Reshaping a minibinder for a YheU family protein

The target is a YheU family protein from Pseudobdellovibrionaceae: MNEEVKPPVEIPQEDLSADAIEGIIEAFILREGTDYGSVEVSLSAKKEQIRKQLARKDIKIVFDFASESVTLMTKAEWQKLQRLSQT

The starting design is a 70-residue minibinder: SEEEELKEMMKLLAKLYIMYRRVVKKGNDKDMAEILRVALKRFMKQIKEKFPDYSDDEKMKMLEEFLKEQ

Backbone model:
Amino acid sequence: MNEEVKPPVEIPQEDLSADAIEGIIEAFILREGTDYGSVEVSLSAKKEQIRKQLARKDIKIVFDFASESVTLMTKAEWQKLQRLSQT
Amino acid sequence: SEEEELKEMMKLLAKLYIMYRRVVKKGNDKDMAEILRVALKRFMKQIKEKFPDYSDDEKMKMLEEFLKEQ
């Protein structure tokens, strides 16, 4: 039984190039949805929404050990995982 | 125990380091190499802050042992 949860590692966006951040955003959107046939404009809109959320610090870029991947996480979810790992 | 917790984090660090080295060796994804390098740096900082009573030599020895297992 796996009772230990390791929180993700925060990757500060200010430490990353613009190209790296764009790649993270695109990978995240592709991972969320697989139906892009009718939604190309929606992809652009989703990228812009995520850029705004990053600028507002509403989401964080993280490395997740469970999936061994880089992804995005809300600030609230991040804080919850930090509290759970400290017990 | 604190030692067991440190070992678990060092095992995770070893996994992340191997991912980084694989990406660097392939050489076809500079953005991912950049991202993983920053993640490594942040995770090493977290380990240093959480386990200040262990020397860098002790941590490095643990890392080396886990790297052999990978």

The site combines target helix residues (D15, D19, A20, I24), strand residues (F63, E68, V70) and loop residues, including K6, V9, I11, P12, L16, S17 and F65. Much of it is hydrophobic, with charged and polar groups alongside. The binder's first helix lies against target F63 and F65, while its second runs from target D19 past I11 to V9.

Each candidate is made from the running best and compared with it. All the structures, and every gain, loss or tie in binding, are computed estimates rather than measurements.

Is the L12F variant predicted to bind less or more avidly than the starting design?

Result: Far less avidly. Binder L12, on the first helix, rests against target K6 and F65. Phenylalanine still reaches F65 but trades K6 for target P7. Both side chains are hydrophobic, so the trouble may be the ring's size and shape.

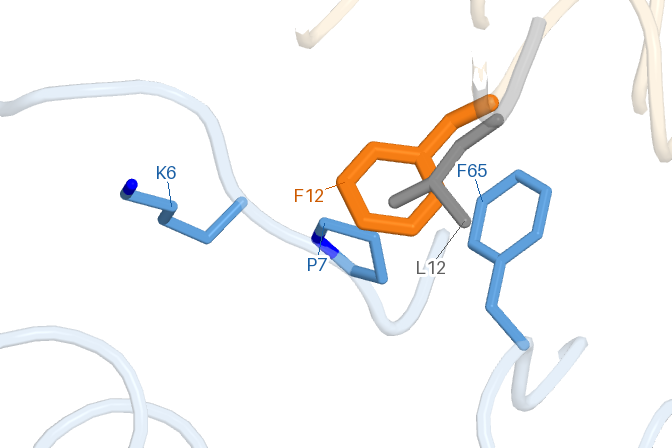
L12F near target K6, P7 and F65, with the old side chain gray, the new one orange and target residues blue. Only one of the repeated predictions is pictured each time, with dashes for its possible hydrogen bonds; the text goes by what most predictions agree on, which may be fewer bonds.

Is binding expected to improve with E8Q and I35V?

Result: No, it is about the same. On the first helix, E8Q removes a negative charge near target E4 and leaves a glutamine that only grazes target K6. On the second, I35V exchanges target A20 for I11 while keeping L16, I24 and V70, and binder M32 also reaches V70. The effects may be small or may cancel, and neither substitution is kept.

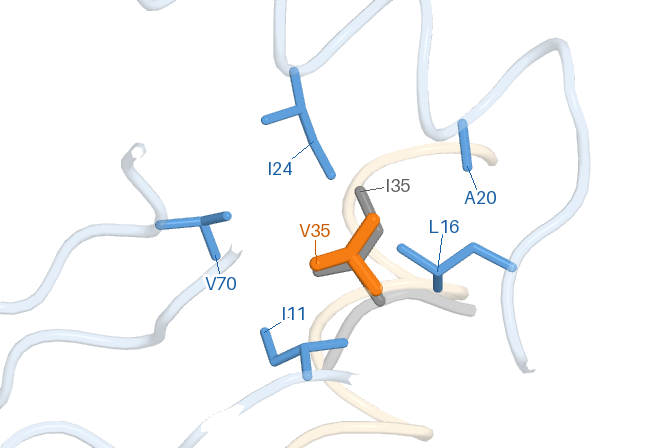
I35V among target I11, L16, A20, I24 and V70.

If V38K were the only change, would predicted binding remain the same?

Result: No, it would fall sharply. Binder V38, on the second helix, nestles against target I11, D15 and L16. The lysine variant cannot be placed reliably, so its contacts are unknown. A long, charged side chain probably fits poorly in this largely greasy spot, even with an aspartate nearby.

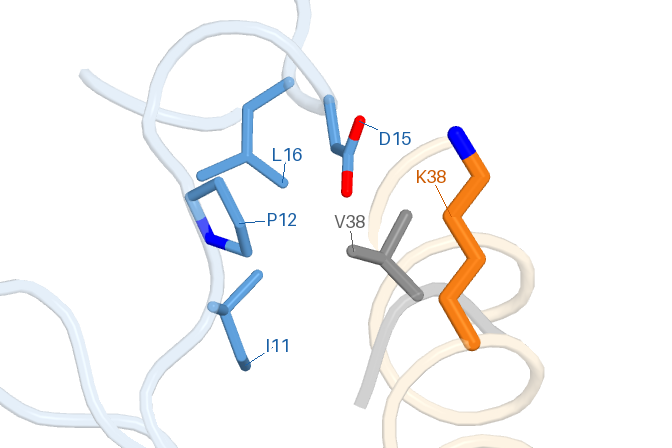
V38K beside target I11, P12, D15 and L16.

Is the binder improved by M9D and D31N?

Result: It appears so; predicted binding rises. On the first helix, binder M9 hardly reaches target K6, whereas aspartate forms a salt bridge with it. On the second, D31N keeps contact with target D19 and A20, removes a negative charge beside D19 and adds a hydrogen bond to that residue's backbone. Either substitution could be responsible, and both enter the running best.

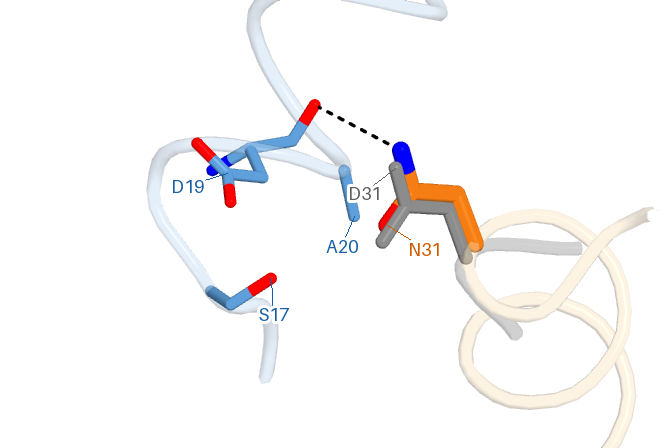
D31N beside target S17, D19 and A20.

Is the E34R variant expected to keep, gain or lose binding?

Result: Likely to lose a great deal. Binder E34, on the second helix, touches target L16 and S17 and hydrogen bonds to both the backbone and side chain of S17. Arginine merely brushes target D15 and S17, and binder V38 loses target L16. Arginine is a hydrogen bond donor, so it probably cannot stand in for glutamate as an acceptor.

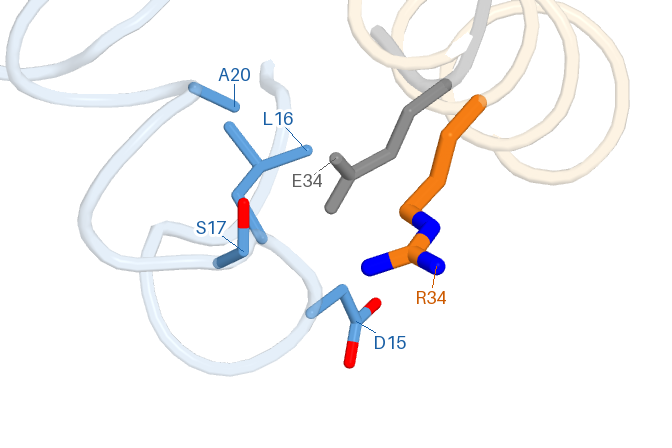
E34R near target D15, L16, S17 and A20.

Does the candidate with I35E and L36F bind less or more avidly in the prediction?

Result: Far less avidly. Glutamate at binder position 35 stays against target I24 and V70 but loses A20. Its neighbor at 36 contacts target F63 as either leucine or phenylalanine, and binder E34 fits less closely against target S17. Burying a charge among hydrophobic residues is a plausible cost, though the larger ring may contribute.

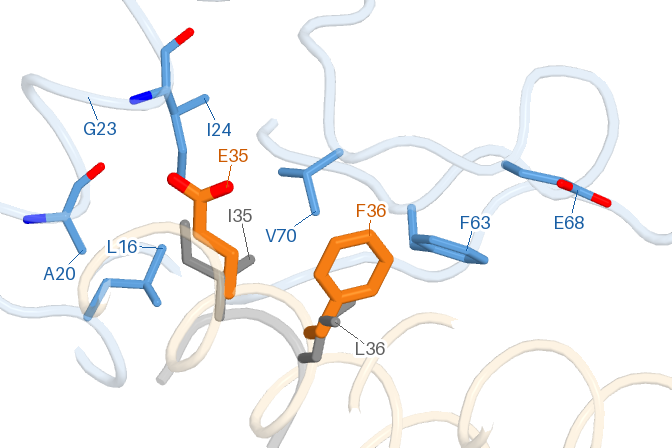
I35E and L36F with target L16, A20, I24, F63 and V70.

Is the binder predicted to do better with V38Y?

Result: No, much worse. No dependable bound structure emerges to show what replaces valine's contacts with target I11, D15 and L16. Since tyrosine and lysine differ in charge but are both large, limited room at binder position 38 is a reasonable inference.

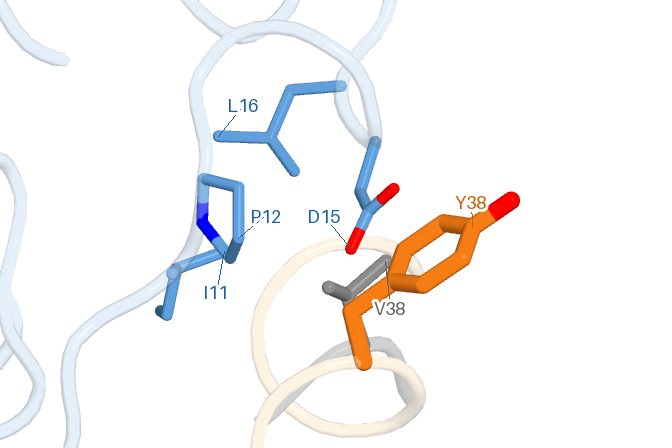
V38Y beside target I11, P12, D15 and L16.

With E34H as the only difference, would computed binding stay the same?

Result: Yes, roughly. Histidine keeps the contact with target L16 and the hydrogen bond to the S17 backbone. The bond to the serine side chain goes, as does the one from binder N31 to target D19, suggesting that neither is indispensable. The running best retains E34.

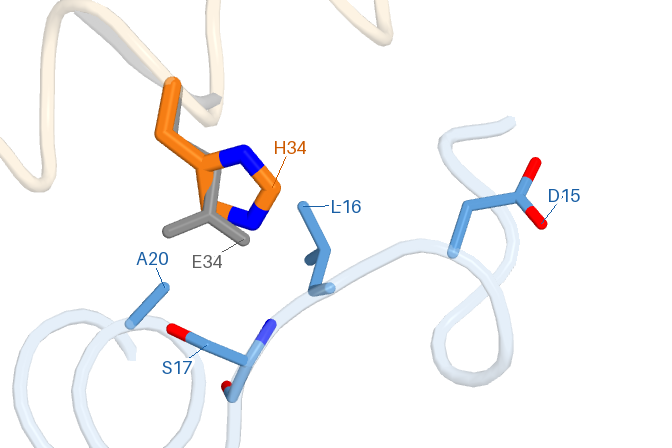
E34H near target D15, L16, S17 and A20.

Does F43L improve the binder?

Result: It appears not; predicted binding worsens. Binder F43, on the second helix, lies against target V9 and F65, while leucine reaches only V9. A new salt bridge between binder K15 and target E68 seems not to make up for the lost contact between aromatic rings.

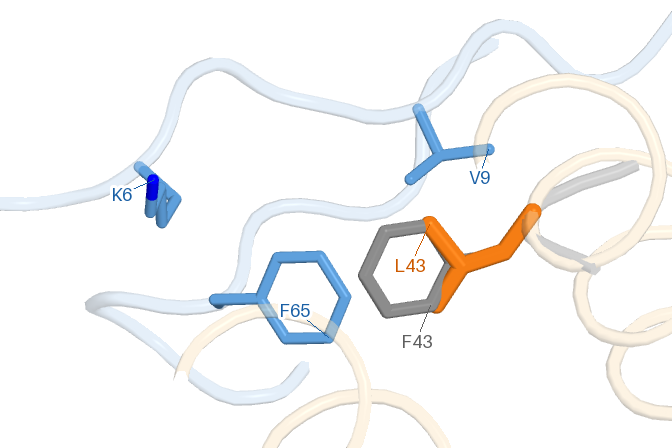
F43L with target K6, V9 and F65.

Should we expect N31V to keep, gain or lose binding?

Result: Likely to lose it, by a wide margin. Valine still touches target A20 but gives up both the packing against target D19 and the hydrogen bond to its backbone. Binder E34 also loosens against target S17. This end of the second helix may need a polar group facing D19.

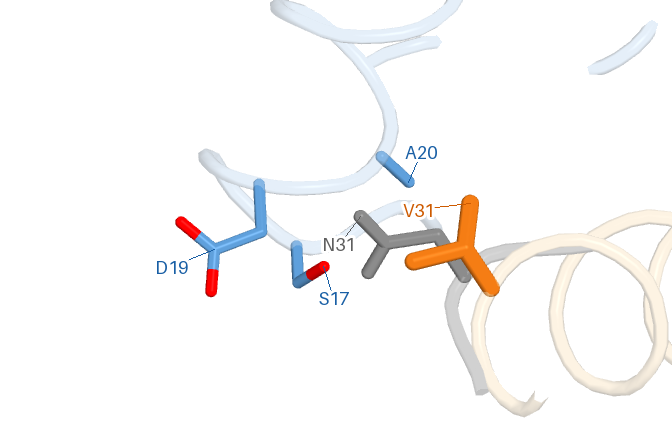
N31V beside target S17, D19 and A20.

With N31I and R42V together, is the modelled binding less or more avid?

Result: Far less avid. Isoleucine touches target D19 and A20 but cannot make asparagine's hydrogen bond, and binder I35 loses A20. Farther along the second helix, R42V keeps target P12 and adds V9. The loss fits a preference for polarity at binder position 31, although the two substitutions cannot be separated here.

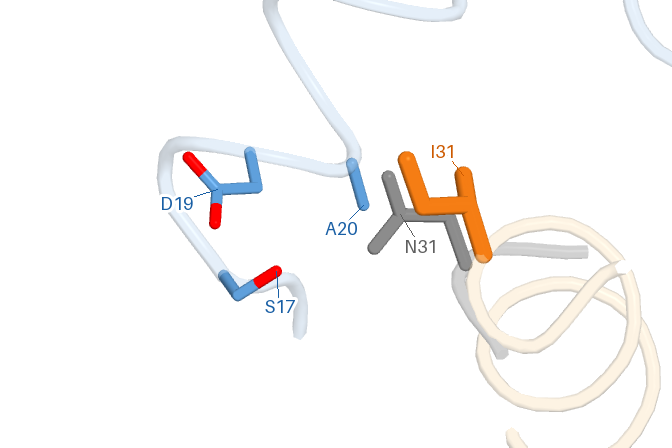
N31I beside target S17, D19 and A20.

Does N31Y give better predicted binding?

Result: No, about the same. Tyrosine lies against target D19 and A20 and hydrogen bonds to D19, replacing asparagine's bond to the backbone. Elsewhere, binder K15 pairs with target E68, and binder E34 loses its packing against target S17. Position 31 seems to accept bulk if a polar group comes with it. The running best keeps N31.

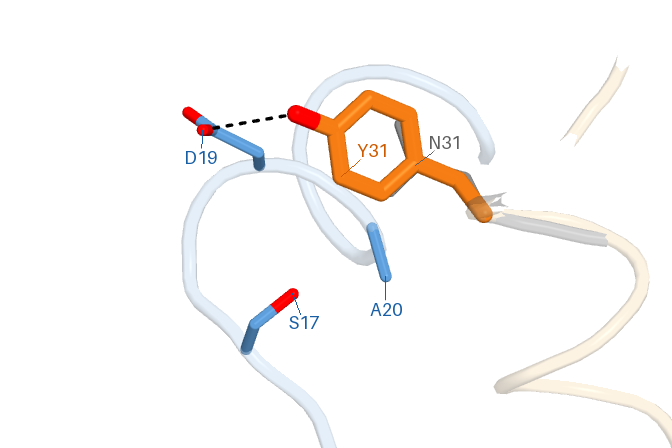
N31Y beside target S17, D19 and A20.

Would E34Y alone leave predicted binding unchanged?

Result: No, it would drop steeply. Tyrosine hydrogen bonds to the backbone of target D15 and S17 and touches L16 and A20, but lacks glutamate's bond to the S17 side chain. Binder N31 and V38 lose their packing against target D19 and D15, respectively. The ring may unsettle its neighbors, though the contacts do not readily explain so large a loss.

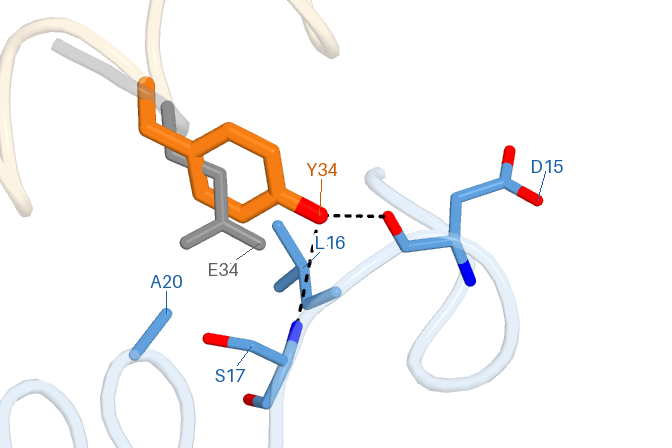
E34Y near target D15, L16, S17 and A20.

Is the binder improved by I35T?

Result: It appears so; computed binding increases. Isoleucine contacts target A20, I24 and V70, while threonine keeps V70 and meets target I11 and L16 instead. Binder E34 packs less closely against target S17. The smaller, uncharged side chain may settle differently into this hydrophobic patch, with no sign of a hydrogen bond from its hydroxyl to the target. I35T is carried forward.

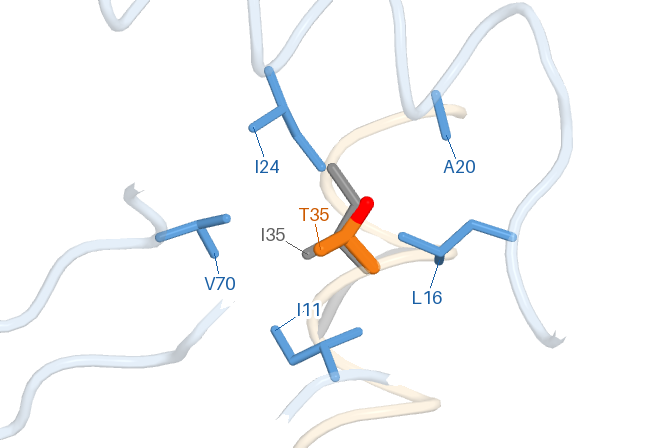
I35T among target I11, L16, A20, I24 and V70.

Is the candidate with L16Y and Q46F expected to keep, gain or lose binding?

Result: Likely to lose much of it. Before the change, binder L16 on the first helix rests on target F63, and binder Q46 on the second just skims target V9. The variant's placement is too uncertain to read contacts from. Either new ring could crowd the interface, so neither can be singled out.

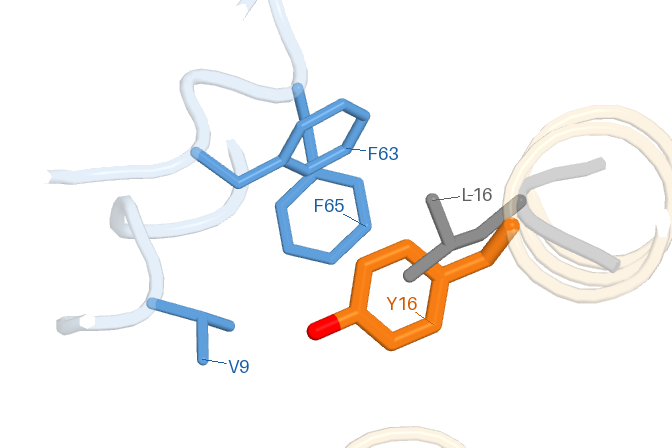
Binder L16Y with target V9, F63 and F65.

Is the variant with I18A and R42Y predicted to bind less or more avidly?

Result: More avidly. Binder R42 contacts target P12; tyrosine keeps that contact, adds packing against target D15 and hydrogen bonds to it. Binder K41 also gains a salt bridge with D15. Position 18, on the binder's first helix, makes no lasting target contact before or after. The contacts point toward R42Y, but it is not tested alone, and both substitutions join the running best.

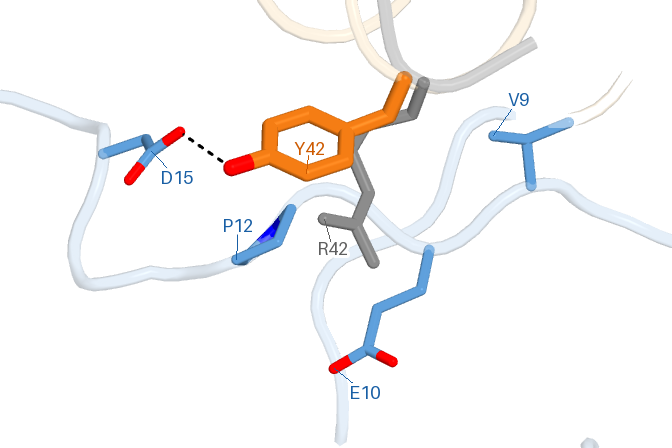
R42Y near target V9, E10, P12 and D15.

Is binding expected to be better with L40A and Y42A?

Result: No, about the same. Binder position 40, on the second helix, has no consistent contact with the target in either form. Alanine at 42 gives up tyrosine's hold on target D15 and only grazes V9, E10 and P12, and the binder K41 salt bridge disappears. The contacts do not explain the tie, which cautions against crediting tyrosine alone for the previous gain. Neither substitution is kept.

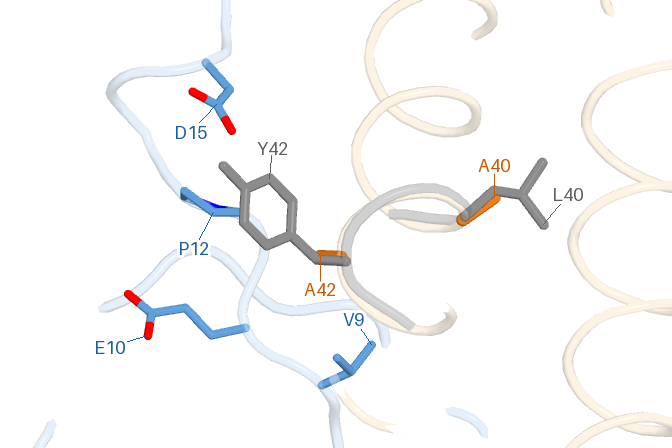
Y42A and L40A with target V9, E10, P12 and D15.

If T35L were the only change, would modelled binding hold steady?

Result: Yes, more or less. Leucine keeps target L16 and V70 but loses I11, while binder E34 gains packing against target S17 and A20. Neither threonine's hydroxyl nor its small size seems essential, so its advantage over isoleucine may be a matter of shape. The running best keeps T35.

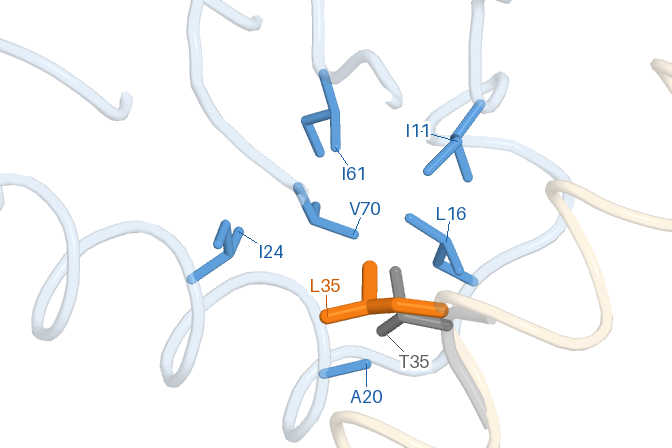
T35L among target I11, L16, A20, I24, I61 and V70.

The best design overall carries M9D, I18A, D31N, I35T and R42Y: SEEEELKEDMKLLAKLYAMYRRVVKKGNDKNMAETLRVALKYFMKQIKEKFPDYSDDEKMKMLEEFLKEQ

It is predicted to bind far better than the starting design, and its interface is modelled with confidence.

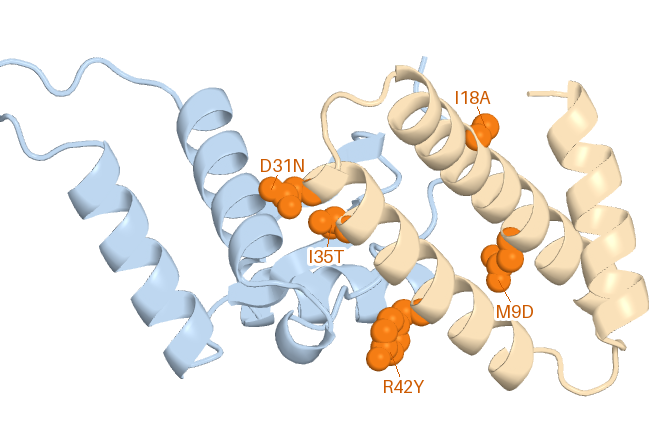
The final complex, with the target pale blue, the binder pale orange and side chains that differ from the start as orange spheres.

The predictions favor a closely fitted hydrophobic center. Binder L12 and F43 cover target F65, binder L16, M19 and L36 gather around target F63, and binder V38 and A39 meet target I11. Leucine is preferred to phenylalanine at 12, the reverse holds at 43, and 38 favors compact valine. Binder position 35 suits an uncharged side chain against target L16 and V70, with threonine and leucine doing about equally well.

Around that center, the predictions favor polar partners: asparagine or tyrosine at binder position 31 to hydrogen bond with target D19, and glutamate or histidine at 34 to meet the backbone of target S17. The best design also pairs binder D9 with target K6, and binder K41 and Y42 with target D15, although their individual value is unproven and the D15 contacts appear dispensable.

The changes to avoid, by the same predictions, are large side chains at binder position 38, arginine or tyrosine at 34, and purely hydrophobic branched residues at 31. A charge at 35 and new rings at 16, 36 or 46 are also suspect, though the evidence against them comes only from paired substitutions.